Tuning a nanobody against a DUF3263 protein

The target was a DUF3263 domain-containing protein from Nocardioidaceae. Its binding site was a mostly helical surface of hydrophobic and charged side chains.

Target sequence: MLSVRDHMTLRLASAHYRYPARREADVHELLAMSPTLFWRHVHTLLDSPAALAAYPREVNRLRRLREQRRGARRAT

Starting nanobody: QVQLVESGGGLVQPGGSLRLSCAASGFTLSDYVMNWYRQVPGQGLEWVTSIGRGGTTLYADSVKGRFTVSRDNPKSTVSLQMNSLKPEDTGVYYCMAMGTSPGGSDHWGQGTQVTVSS

Modelled complex:
């Protein structure tokens, strides 16, 4: 089951932001998280079945982005 | 004494409206992210909406466009305007203050019943 913080995290991570600093400001206001802690929490949630069930489009997109970064690291 | 007291629940017909209120005492409301949850019969607790200390709002997809959360820090209250109510919105609605400041604890109200039925 997703907590309030988990719902907020997934919605903030998946929302369109023209400027990353605006997402960081919203994350600070709603979650009191640094950008580093926030993205660590996002990546933890991407492995959660509850998160996939609640936000299938968003989680699948964020998983694809994560795999692209992992593939890039292996290539170097 | 920290206390959250919800009010404004009741019986309403489908398509109707209710305005819930959450009155806080014993703590500084402006330091908290405020939340509404609901307990639907036969289901677990469902997150409904949140409002940040600066007024940024988030809504569950099931209520977006129909519900509006607001806060009045000088009056130490949070409100939930519920429009276009459906039978699926029936449940006990809880106000919750989420501690994001140093050492803060979460505080829960006792809940108010909302029943949407003809």
């Amino acid at each position: 089951m997703l907590s309030v913080r988990d719902h907020m995290t997934l919605r903030l991570a998946s929302a369109h932001y023209r400027y990353p600093a605006r997402r960081e400001a919203d994350v600070h206001e709603l979650l009191a998280m640094s950008p580093t802690l926030f993205w660590r929490h996002v990546h933890t949630l991407l492995d959660s079945p509850a998160a996939l069930a609640a936000y299938p489009r968003e989680v699948n997109r964020l998983r694809r982005l994560r795999e692209q970064r992992r593939g890039a690291r292996r290539a170097t | 004494q920290v206390q959250l007291v919800e009010s404004g629940g009741g019986l309403v017909q489908p398509g109707g409206s209710l305005r819930l209120s959450c009155a806080a005492s014993g703590f500084t409301l402006s330091d908290y992210v405020m939340n509404w949850y609901r307990q639907v019969p036969g289901q677990g607790l469902e997150w409904v909406t949140s409002i940040g200390r600066g007024g940024t709002t988030l809504y569950a997809d099931s209520v977006k466009g129909r519900f509006t959360v607001s806060r009045d820090n000088p009056k130490s209250t949070v409100s939930l305007q519920m429009n276009s109510l459906k039978p699926e919105d029936t449940g006990v609605y809880y106000c919750m203050a989420m501690g994001t400041s140093p050492g803060g604890s979460d505080h829960w109200g006792q809940g108010t019943q909302v029943t949407v039925s003809s």

Every structure and outcome here reflects a computer model's picture of the interface, and none was measured. Residues are numbered sequentially along each chain, without an antibody scheme.

At the start, the nanobody's CDR2 loop hydrogen-bonded to target Glu29 and lay against target Met8, Arg11 and Leu30. CDR3 met target Val4, Arg5 and Met8, while CDR1 and the framework added further contacts. Each candidate was made by replacing nanobody residues in the best design so far, and was compared with that design.

1. The first candidate changed Val33 to Phe, Ser50 to Val and Gly54 to Lys. Val33 had rested on target Leu30, Ser50 had grazed target Val4 and Met8, and the Gly54 backbone had hydrogen-bonded to target Glu29. Predicted binding was greatly diminished. No reliable pose emerged, so contacts could not identify the cause.

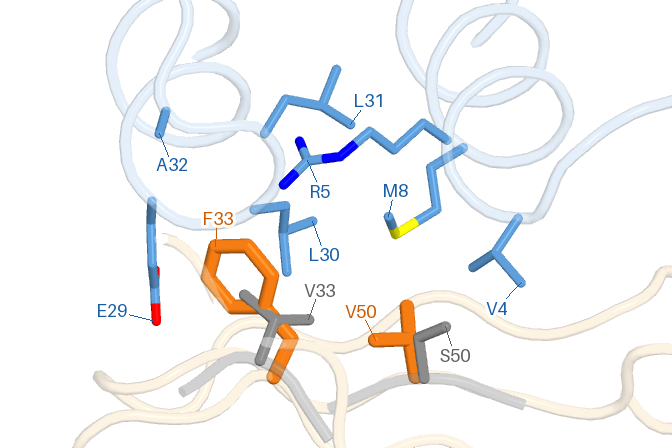
Val33 to Phe and Ser50 to Val near target Val4, Met8 and Leu30, with old side chains gray, new ones orange and target residues blue. Here and below, any dashes link polar atoms that lie close in one sampled model; a bond that most other predictions lack is treated as absent in the text.

2. Gly52 to Lys and Tyr59 to Val altered a glycine that brushed target Glu29 and Leu30, and a tyrosine whose backbone bonded to target Arg11. The pair seemed to hurt modelled binding badly. The nanobody's placement became uncertain, perhaps because lysine needed more room than glycine had left.

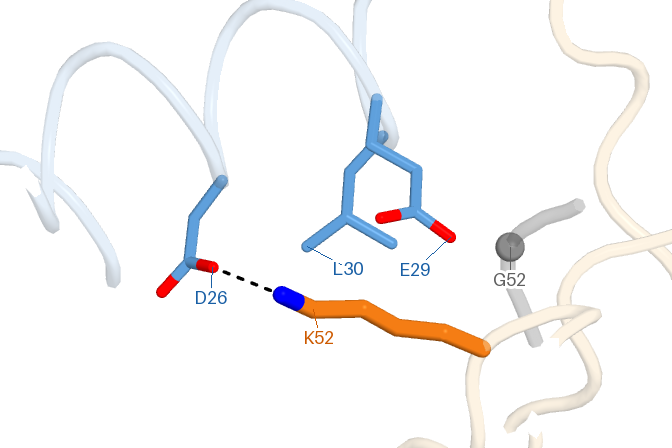
Gly52 to Lys beside target Asp26, Glu29 and Leu30.

3. Gly52 to Lys was next combined with Gly55 to Lys and Met98 to Trp. The Gly55 backbone had bonded to target Glu29, and Met98 had touched target Val4, Arg5 and Met8. It seemed that these left predicted affinity far lower. No clear pose remained, and any of the larger side chains might have crowded the interface.

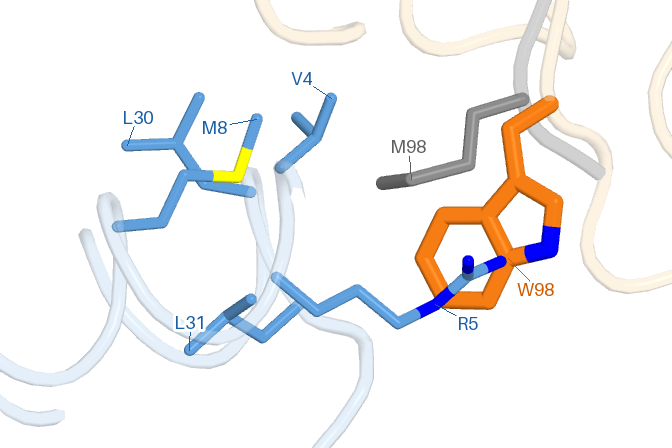
Met98 to Trp, laid onto the earlier pose, near target Val4, Arg5 and Met8.

4. Here Ser50 to Asn, Gly55 to Pro, Thr56 to Ala and Thr100 to Tyr were examined. Thr56 had bonded to target Glu29 and touched target Leu30, while Thr100 had skimmed target Leu30 and Ala32. Computed binding was sharply reduced, with no dependable pose. Proline lacks a backbone amide hydrogen, so it may have disrupted the loop's bonding to target Glu29.

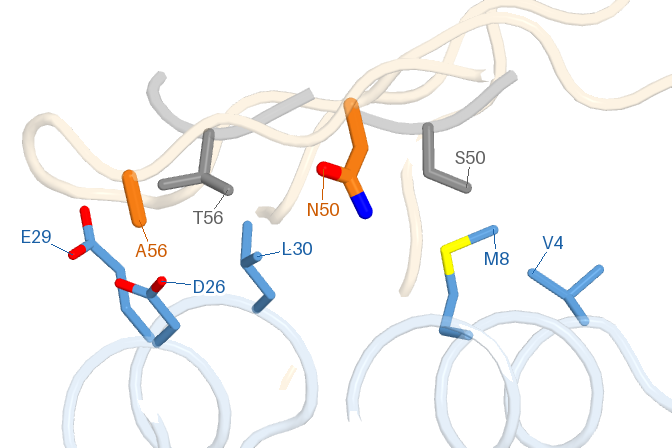
Thr56 to Ala and Ser50 to Asn near target Met8, Glu29 and Leu30.

5. Gly52 to Glu and Thr100 to Val changed two residues in faint contact with target Leu30. They appeared to harm predicted binding severely. The pose was unresolved, though a glutamate so near target Asp26 and Glu29 could have added repulsion to crowding.

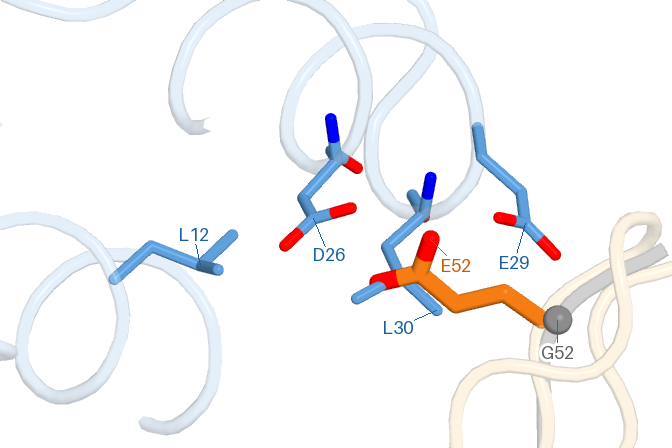
Gly52 to Glu, laid onto the earlier pose, near target Asp26 and Glu29.

6. This candidate carried Gly52 to Ala, Gly54 to Lys, Leu58 to Phe and Asp106 to Tyr. Leu58 had nestled against target Met8, Arg11 and Leu30, and Asp106 had formed a salt bridge with target Arg5. The set left expected affinity lower. In a shifted pose, Ala52 and Lys54 touched target Glu29, Phe58 met target Asp26 and Leu30, and Tyr106 met target Val4 and Arg5. Lost backbone bonds, from Gly55 to target Glu29 and from Tyr59 to target Arg11, may have outweighed that packing.

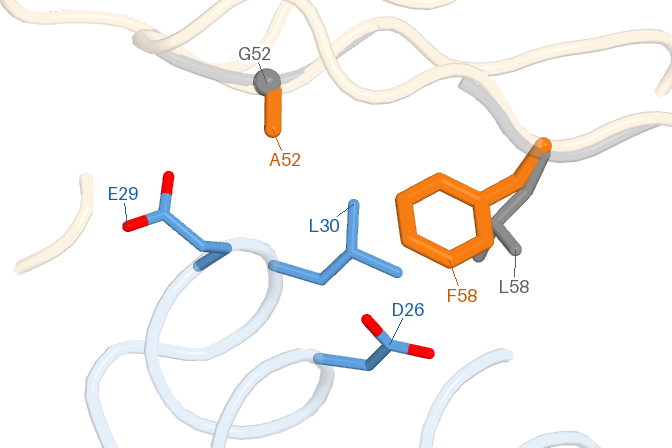
Leu58 to Phe and Gly52 to Ala near target Asp26, Glu29 and Leu30, with the old binder laid onto the new pose.

7. Asn35 to Ile, at a contact with target Val4, was examined with Leu58 to Ala. Modelled binding was much weakened, and no trustworthy pose was found. Alanine was probably too short to cover target Met8 and Leu30 as leucine had, although its effect was not isolated.

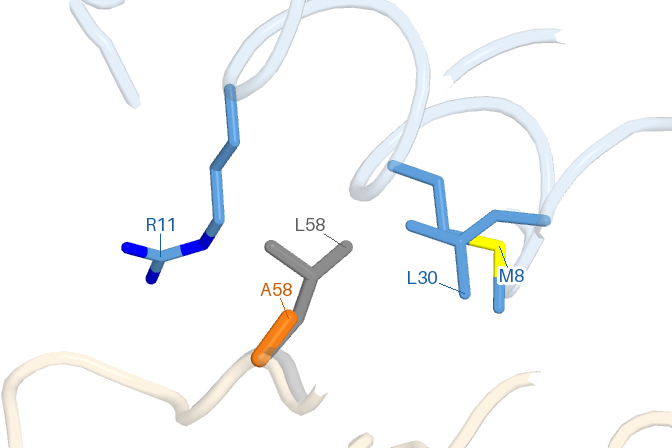
Leu58 to Ala, laid onto the earlier pose, near target Met8, Arg11 and Leu30.

8. Gly52 to Ser, Leu58 to Ile and Tyr59 to Trp altered the stretch facing target Glu29, Leu30 and Arg11. They seemed to hurt predicted binding. Ser52 gained a hydrogen bond to target Glu29, but Gly55 lost its own. Ile58 touched target Leu12 and Leu30 without leucine's packing against target Met8 and Arg11, while Trp59 kept the backbone bond. These exchanges were apparently unfavorable overall.

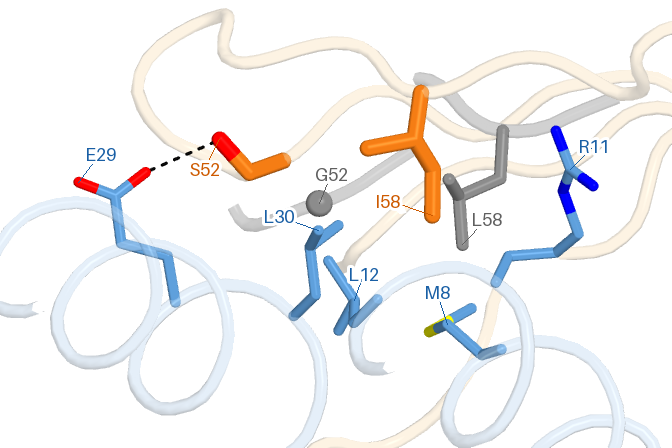
Leu58 to Ile and Gly52 to Ser near target Leu12, Glu29 and Leu30.

9. Ser50 to Arg, Gly52 to Phe, Gly54 to Arg and Gly55 to Ala enlarged a serine near target Met8 and the glycines around target Glu29. It appeared that computed affinity ended far lower. The complex had no settled arrangement, plausibly because the loop could not hold so much bulk.

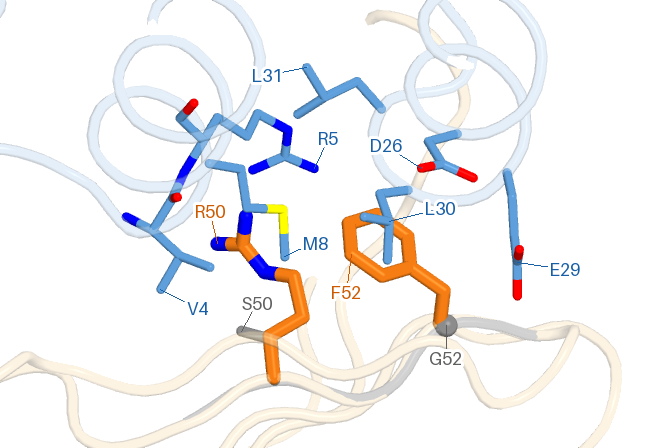
Ser50 to Arg and Gly52 to Phe, laid onto the earlier pose, near target Met8, Glu29 and Leu30.

10. Here Thr56 to Val and Asp106 to Lys were examined, replacing side chains bonded to target Glu29 and Arg5 respectively. Predicted binding was enhanced, and both were carried forward. Val56 kept the backbone bond and packed against target Asp26, Glu29 and Leu30. Lys106 made no lasting contact, and the backbone bond to target Arg5 passed from Gly99 to Thr100. Valine, shaped like threonine but nonpolar, may have suited target Leu30 better, though neither replacement was tested alone.

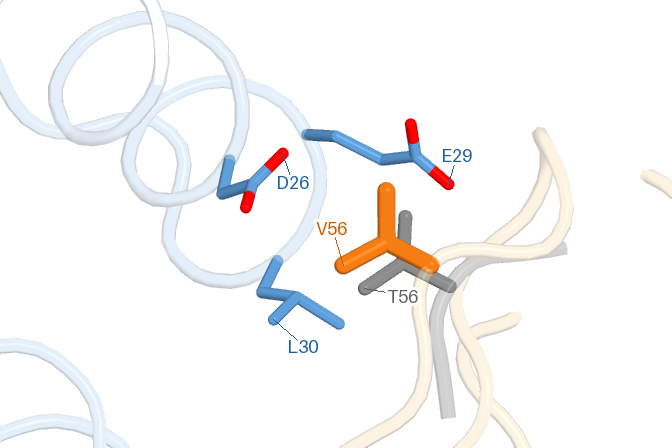
Thr56 to Val beside target Asp26, Glu29 and Leu30.

11. Gly52 to Asp, Gly55 to Leu, Met98 to Leu and Thr100 to Lys changed the glycines by target Glu29 and two CDR3 contacts with target Arg5. They seemed very damaging to modelled binding, leaving no credible pose. Like charges may have contributed, with Asp52 near target Glu29 and Lys100 near target Arg5.

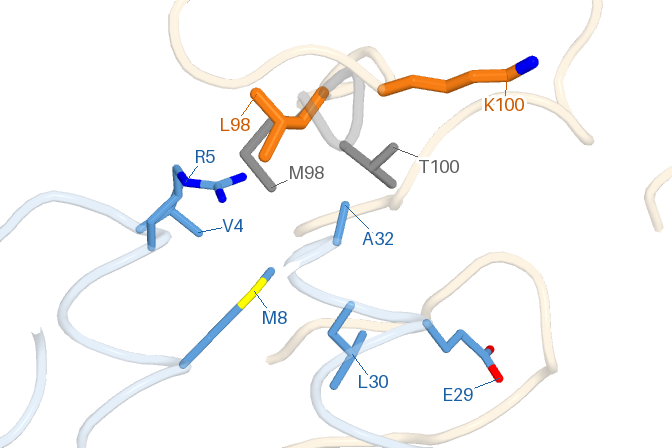
Met98 to Leu and Thr100 to Lys, laid onto the earlier pose, near target Val4, Arg5 and Met8.

12. Val33 to Leu and Gly52 to Arg, both beside target Leu30, came with Pro102 to Trp, where proline had grazed target Arg5. Together they left predicted affinity far lower. The nanobody could not be placed reliably, again consistent with limited room at position 52.

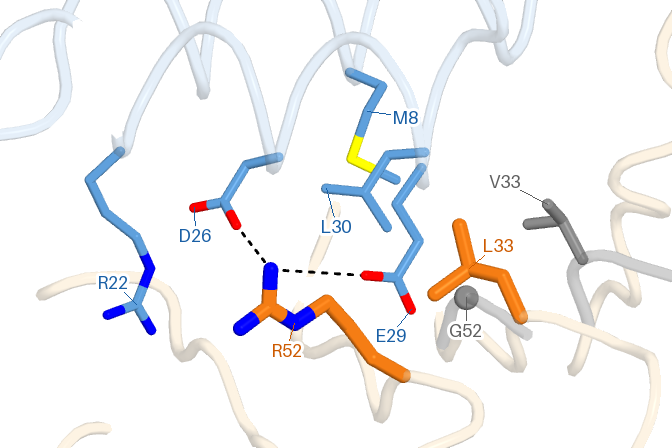
Gly52 to Arg and Val33 to Leu near target Asp26, Glu29 and Leu30.

13. Arg53 to Tyr and Gly99 to Lys were examined next. The Arg53 backbone had bonded to target Glu29, and Gly99 had brushed target Arg5. Computed binding was essentially unaffected, and neither was kept. Tyr53 retained the bond and added packing against target Glu29, Lys99 found no steady partner, and Met98 lost touch with target Met8. Gain and loss may have cancelled.

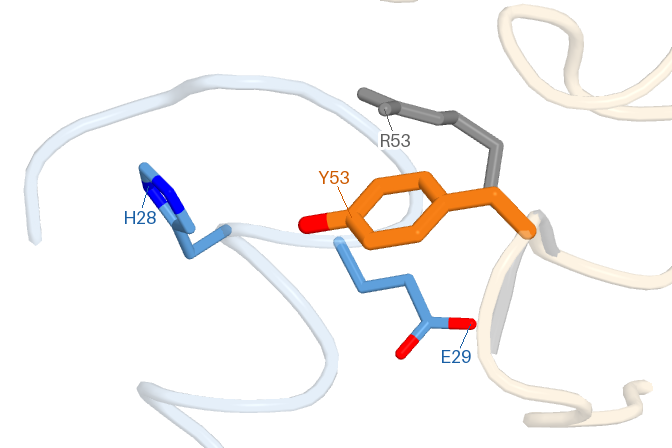
Arg53 to Tyr beside target His28 and Glu29.

14. Val33 to Asp, Asn35 to Arg and Val56 to Thr replaced two valines lying on target Leu30 and an asparagine skimming target Val4 and Met8. They seemed to hurt predicted binding greatly. No convincing pose survived, possibly because burying charges against hydrophobic residues is costly.

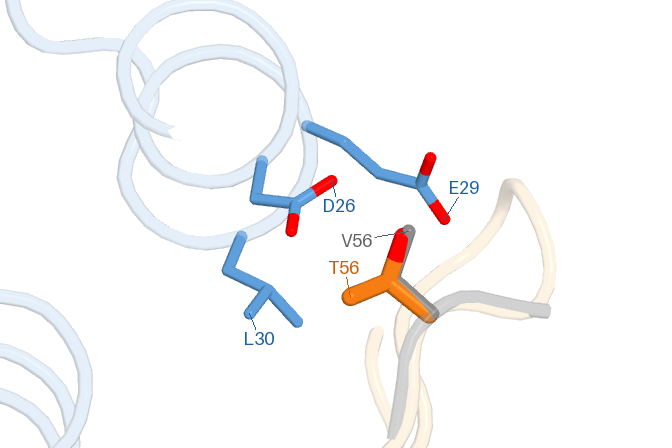
Val56 to Thr, laid onto the earlier pose, near target Asp26, Glu29 and Leu30.

15. Gly52 to Ser, Leu58 to Thr and Tyr59 to His followed, with Leu58 by then covering target Met8, Arg11, Leu12 and Leu30. It seemed that expected affinity fell steeply, and the pose was undefined. Ser52 had allowed a pose in candidate 8, so suspicion fell on the small, polar Thr58, without clearing His59.

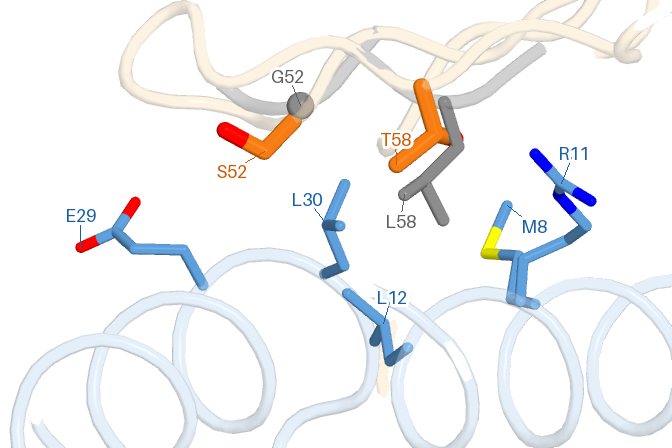
Leu58 to Thr and Gly52 to Ser near target Met8, Leu12, Glu29 and Leu30.

16. Here Gly54 to Arg, Leu58 to Phe, Thr100 to Leu and Gly104 to Asp were examined. The Gly54 and Thr100 backbones had bonded to target Glu29 and Arg5 respectively, while Gly104 had no stable contact. Predicted binding was enhanced, and all four were carried forward. Phe58 kept leucine's contacts and reached target Ala15, Leu100 lay on target Leu31 and Ala32, Arg54 preserved the backbone bond, and Asp104 had no steady partner. Lys106 replaced Tyr37 as a contact for target Val4, and Trp47 exchanged target His7 for target Met8. Broader hydrophobic coverage was the likely benefit, although Phe58 had sat differently in candidate 6, so context apparently mattered.

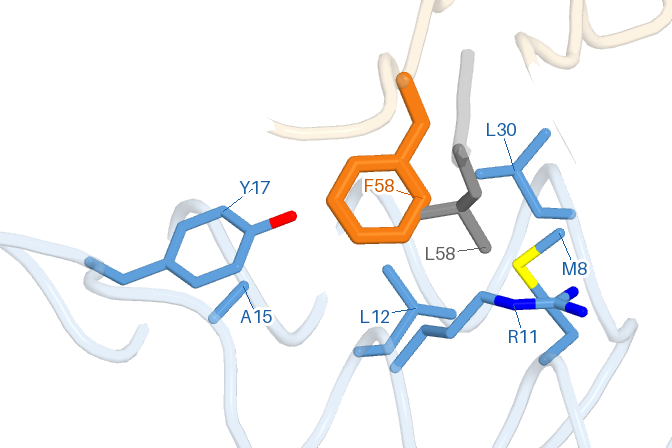
Leu58 to Phe among target Met8, Arg11, Leu12, Ala15 and Leu30.

17. Arg54 to Gly, Val56 to Thr and Leu100 to Thr restored starting residues at contacts spanning target Glu29 to Ala32. This seemed to hurt modelled binding severely, and no firm pose remained. Lost hydrophobic packing was a plausible cause, but an incomplete one, since the starting design had held a pose with these same residues.

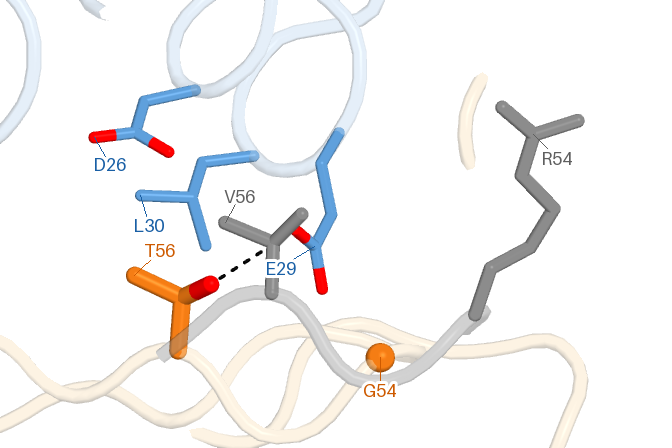
Val56 to Thr and Arg54 to Gly near target Asp26, Glu29 and Leu30.

18. Gly99 to Ala, Ser101 to Thr and Gly103 to Arg changed CDR3 residues of which only Gly99 had even grazed the target, at its Arg5. They left predicted affinity about where it was and were not kept. None of the new residues made steady contact, which probably explained the indifference.

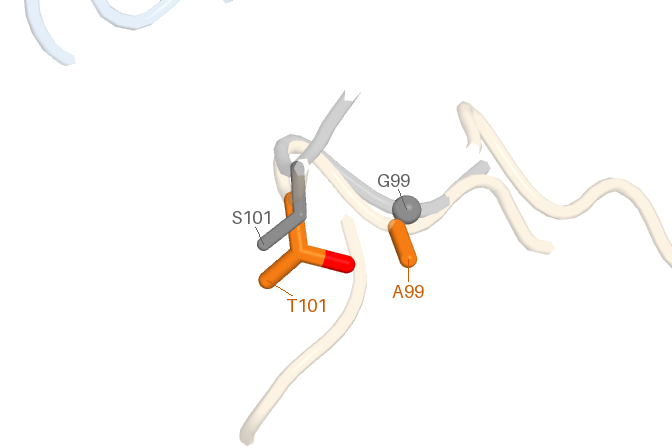
Gly99 to Ala and Ser101 to Thr, with no target residue close enough to draw.

19. Leu29 to Phe in the nanobody's CDR1 was examined with Gly99 to Ala and Ser105 to Lys. Neither Leu29 nor Ser105 had steadily touched the target. Computed binding was enhanced, and all three were kept. The new residues made no stable target contact, but Leu100 gained packing against target Leu30. An indirect effect on loop shape was possible, though the contacts did not establish it.

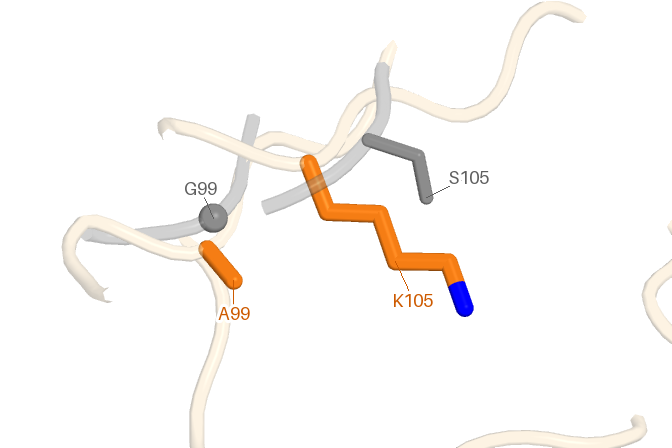
Gly99 to Ala and Ser105 to Lys, with no target residue close enough to draw.

Candidate 19 was the best overall, with a confidently modelled interface and far better predicted binding than the start.

Final nanobody: QVQLVESGGGLVQPGGSLRLSCAASGFTFSDYVMNWYRQVPGQGLEWVTSIGRRGVTFYADSVKGRFTVSRDNPKSTVSLQMNSLKPEDTGVYYCMAMALSPGDKKHWGQGTQVTVSS

It carried Leu29 to Phe, Gly54 to Arg, Thr56 to Val, Leu58 to Phe, Gly99 to Ala, Thr100 to Leu, Gly104 to Asp, Ser105 to Lys and Asp106 to Lys. In its final model, target Arg5 formed a salt bridge with Asp104 and a hydrogen bond with the Leu100 backbone.

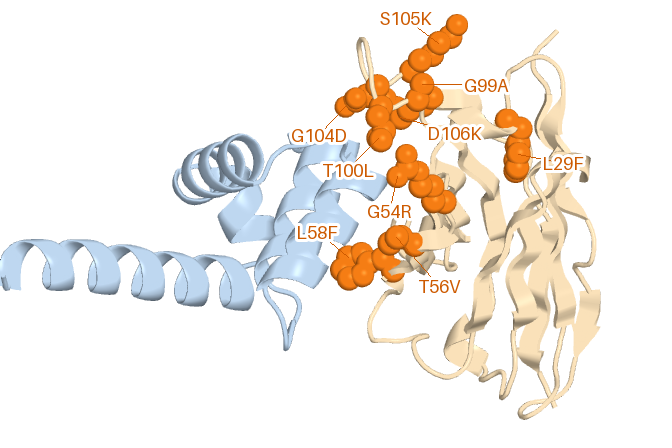
The whole final complex, with the target pale blue, the nanobody pale orange and side chains that differ from the start as orange spheres.

The predictions favored a binder that held target Glu29 with the backbone of positions 53 to 56 and surrounded target Leu30 with nonpolar side chains. That meant valine at 33 and 56, leucine at 100 extending to target Leu31 and Ala32, and a large hydrophobic residue at 58, where phenylalanine also covered target Met8, Arg11, Leu12 and Ala15. Nanobody Trp47 backed the contact with target Met8 and Arg11, while Met96, Met98 and Lys106 covered target Val4.

They also favored keeping nanobody Gly52 and Gly55, since every candidate that replaced either fared worse, whereas positions 53 and 54 could accept large side chains in some combinations. They argued against small or polar residues at 58 and against charges at 33, 35 or 50, which faced the target's hydrophobic surface. Because replacements always came in groups, each of these preferences remained an inference.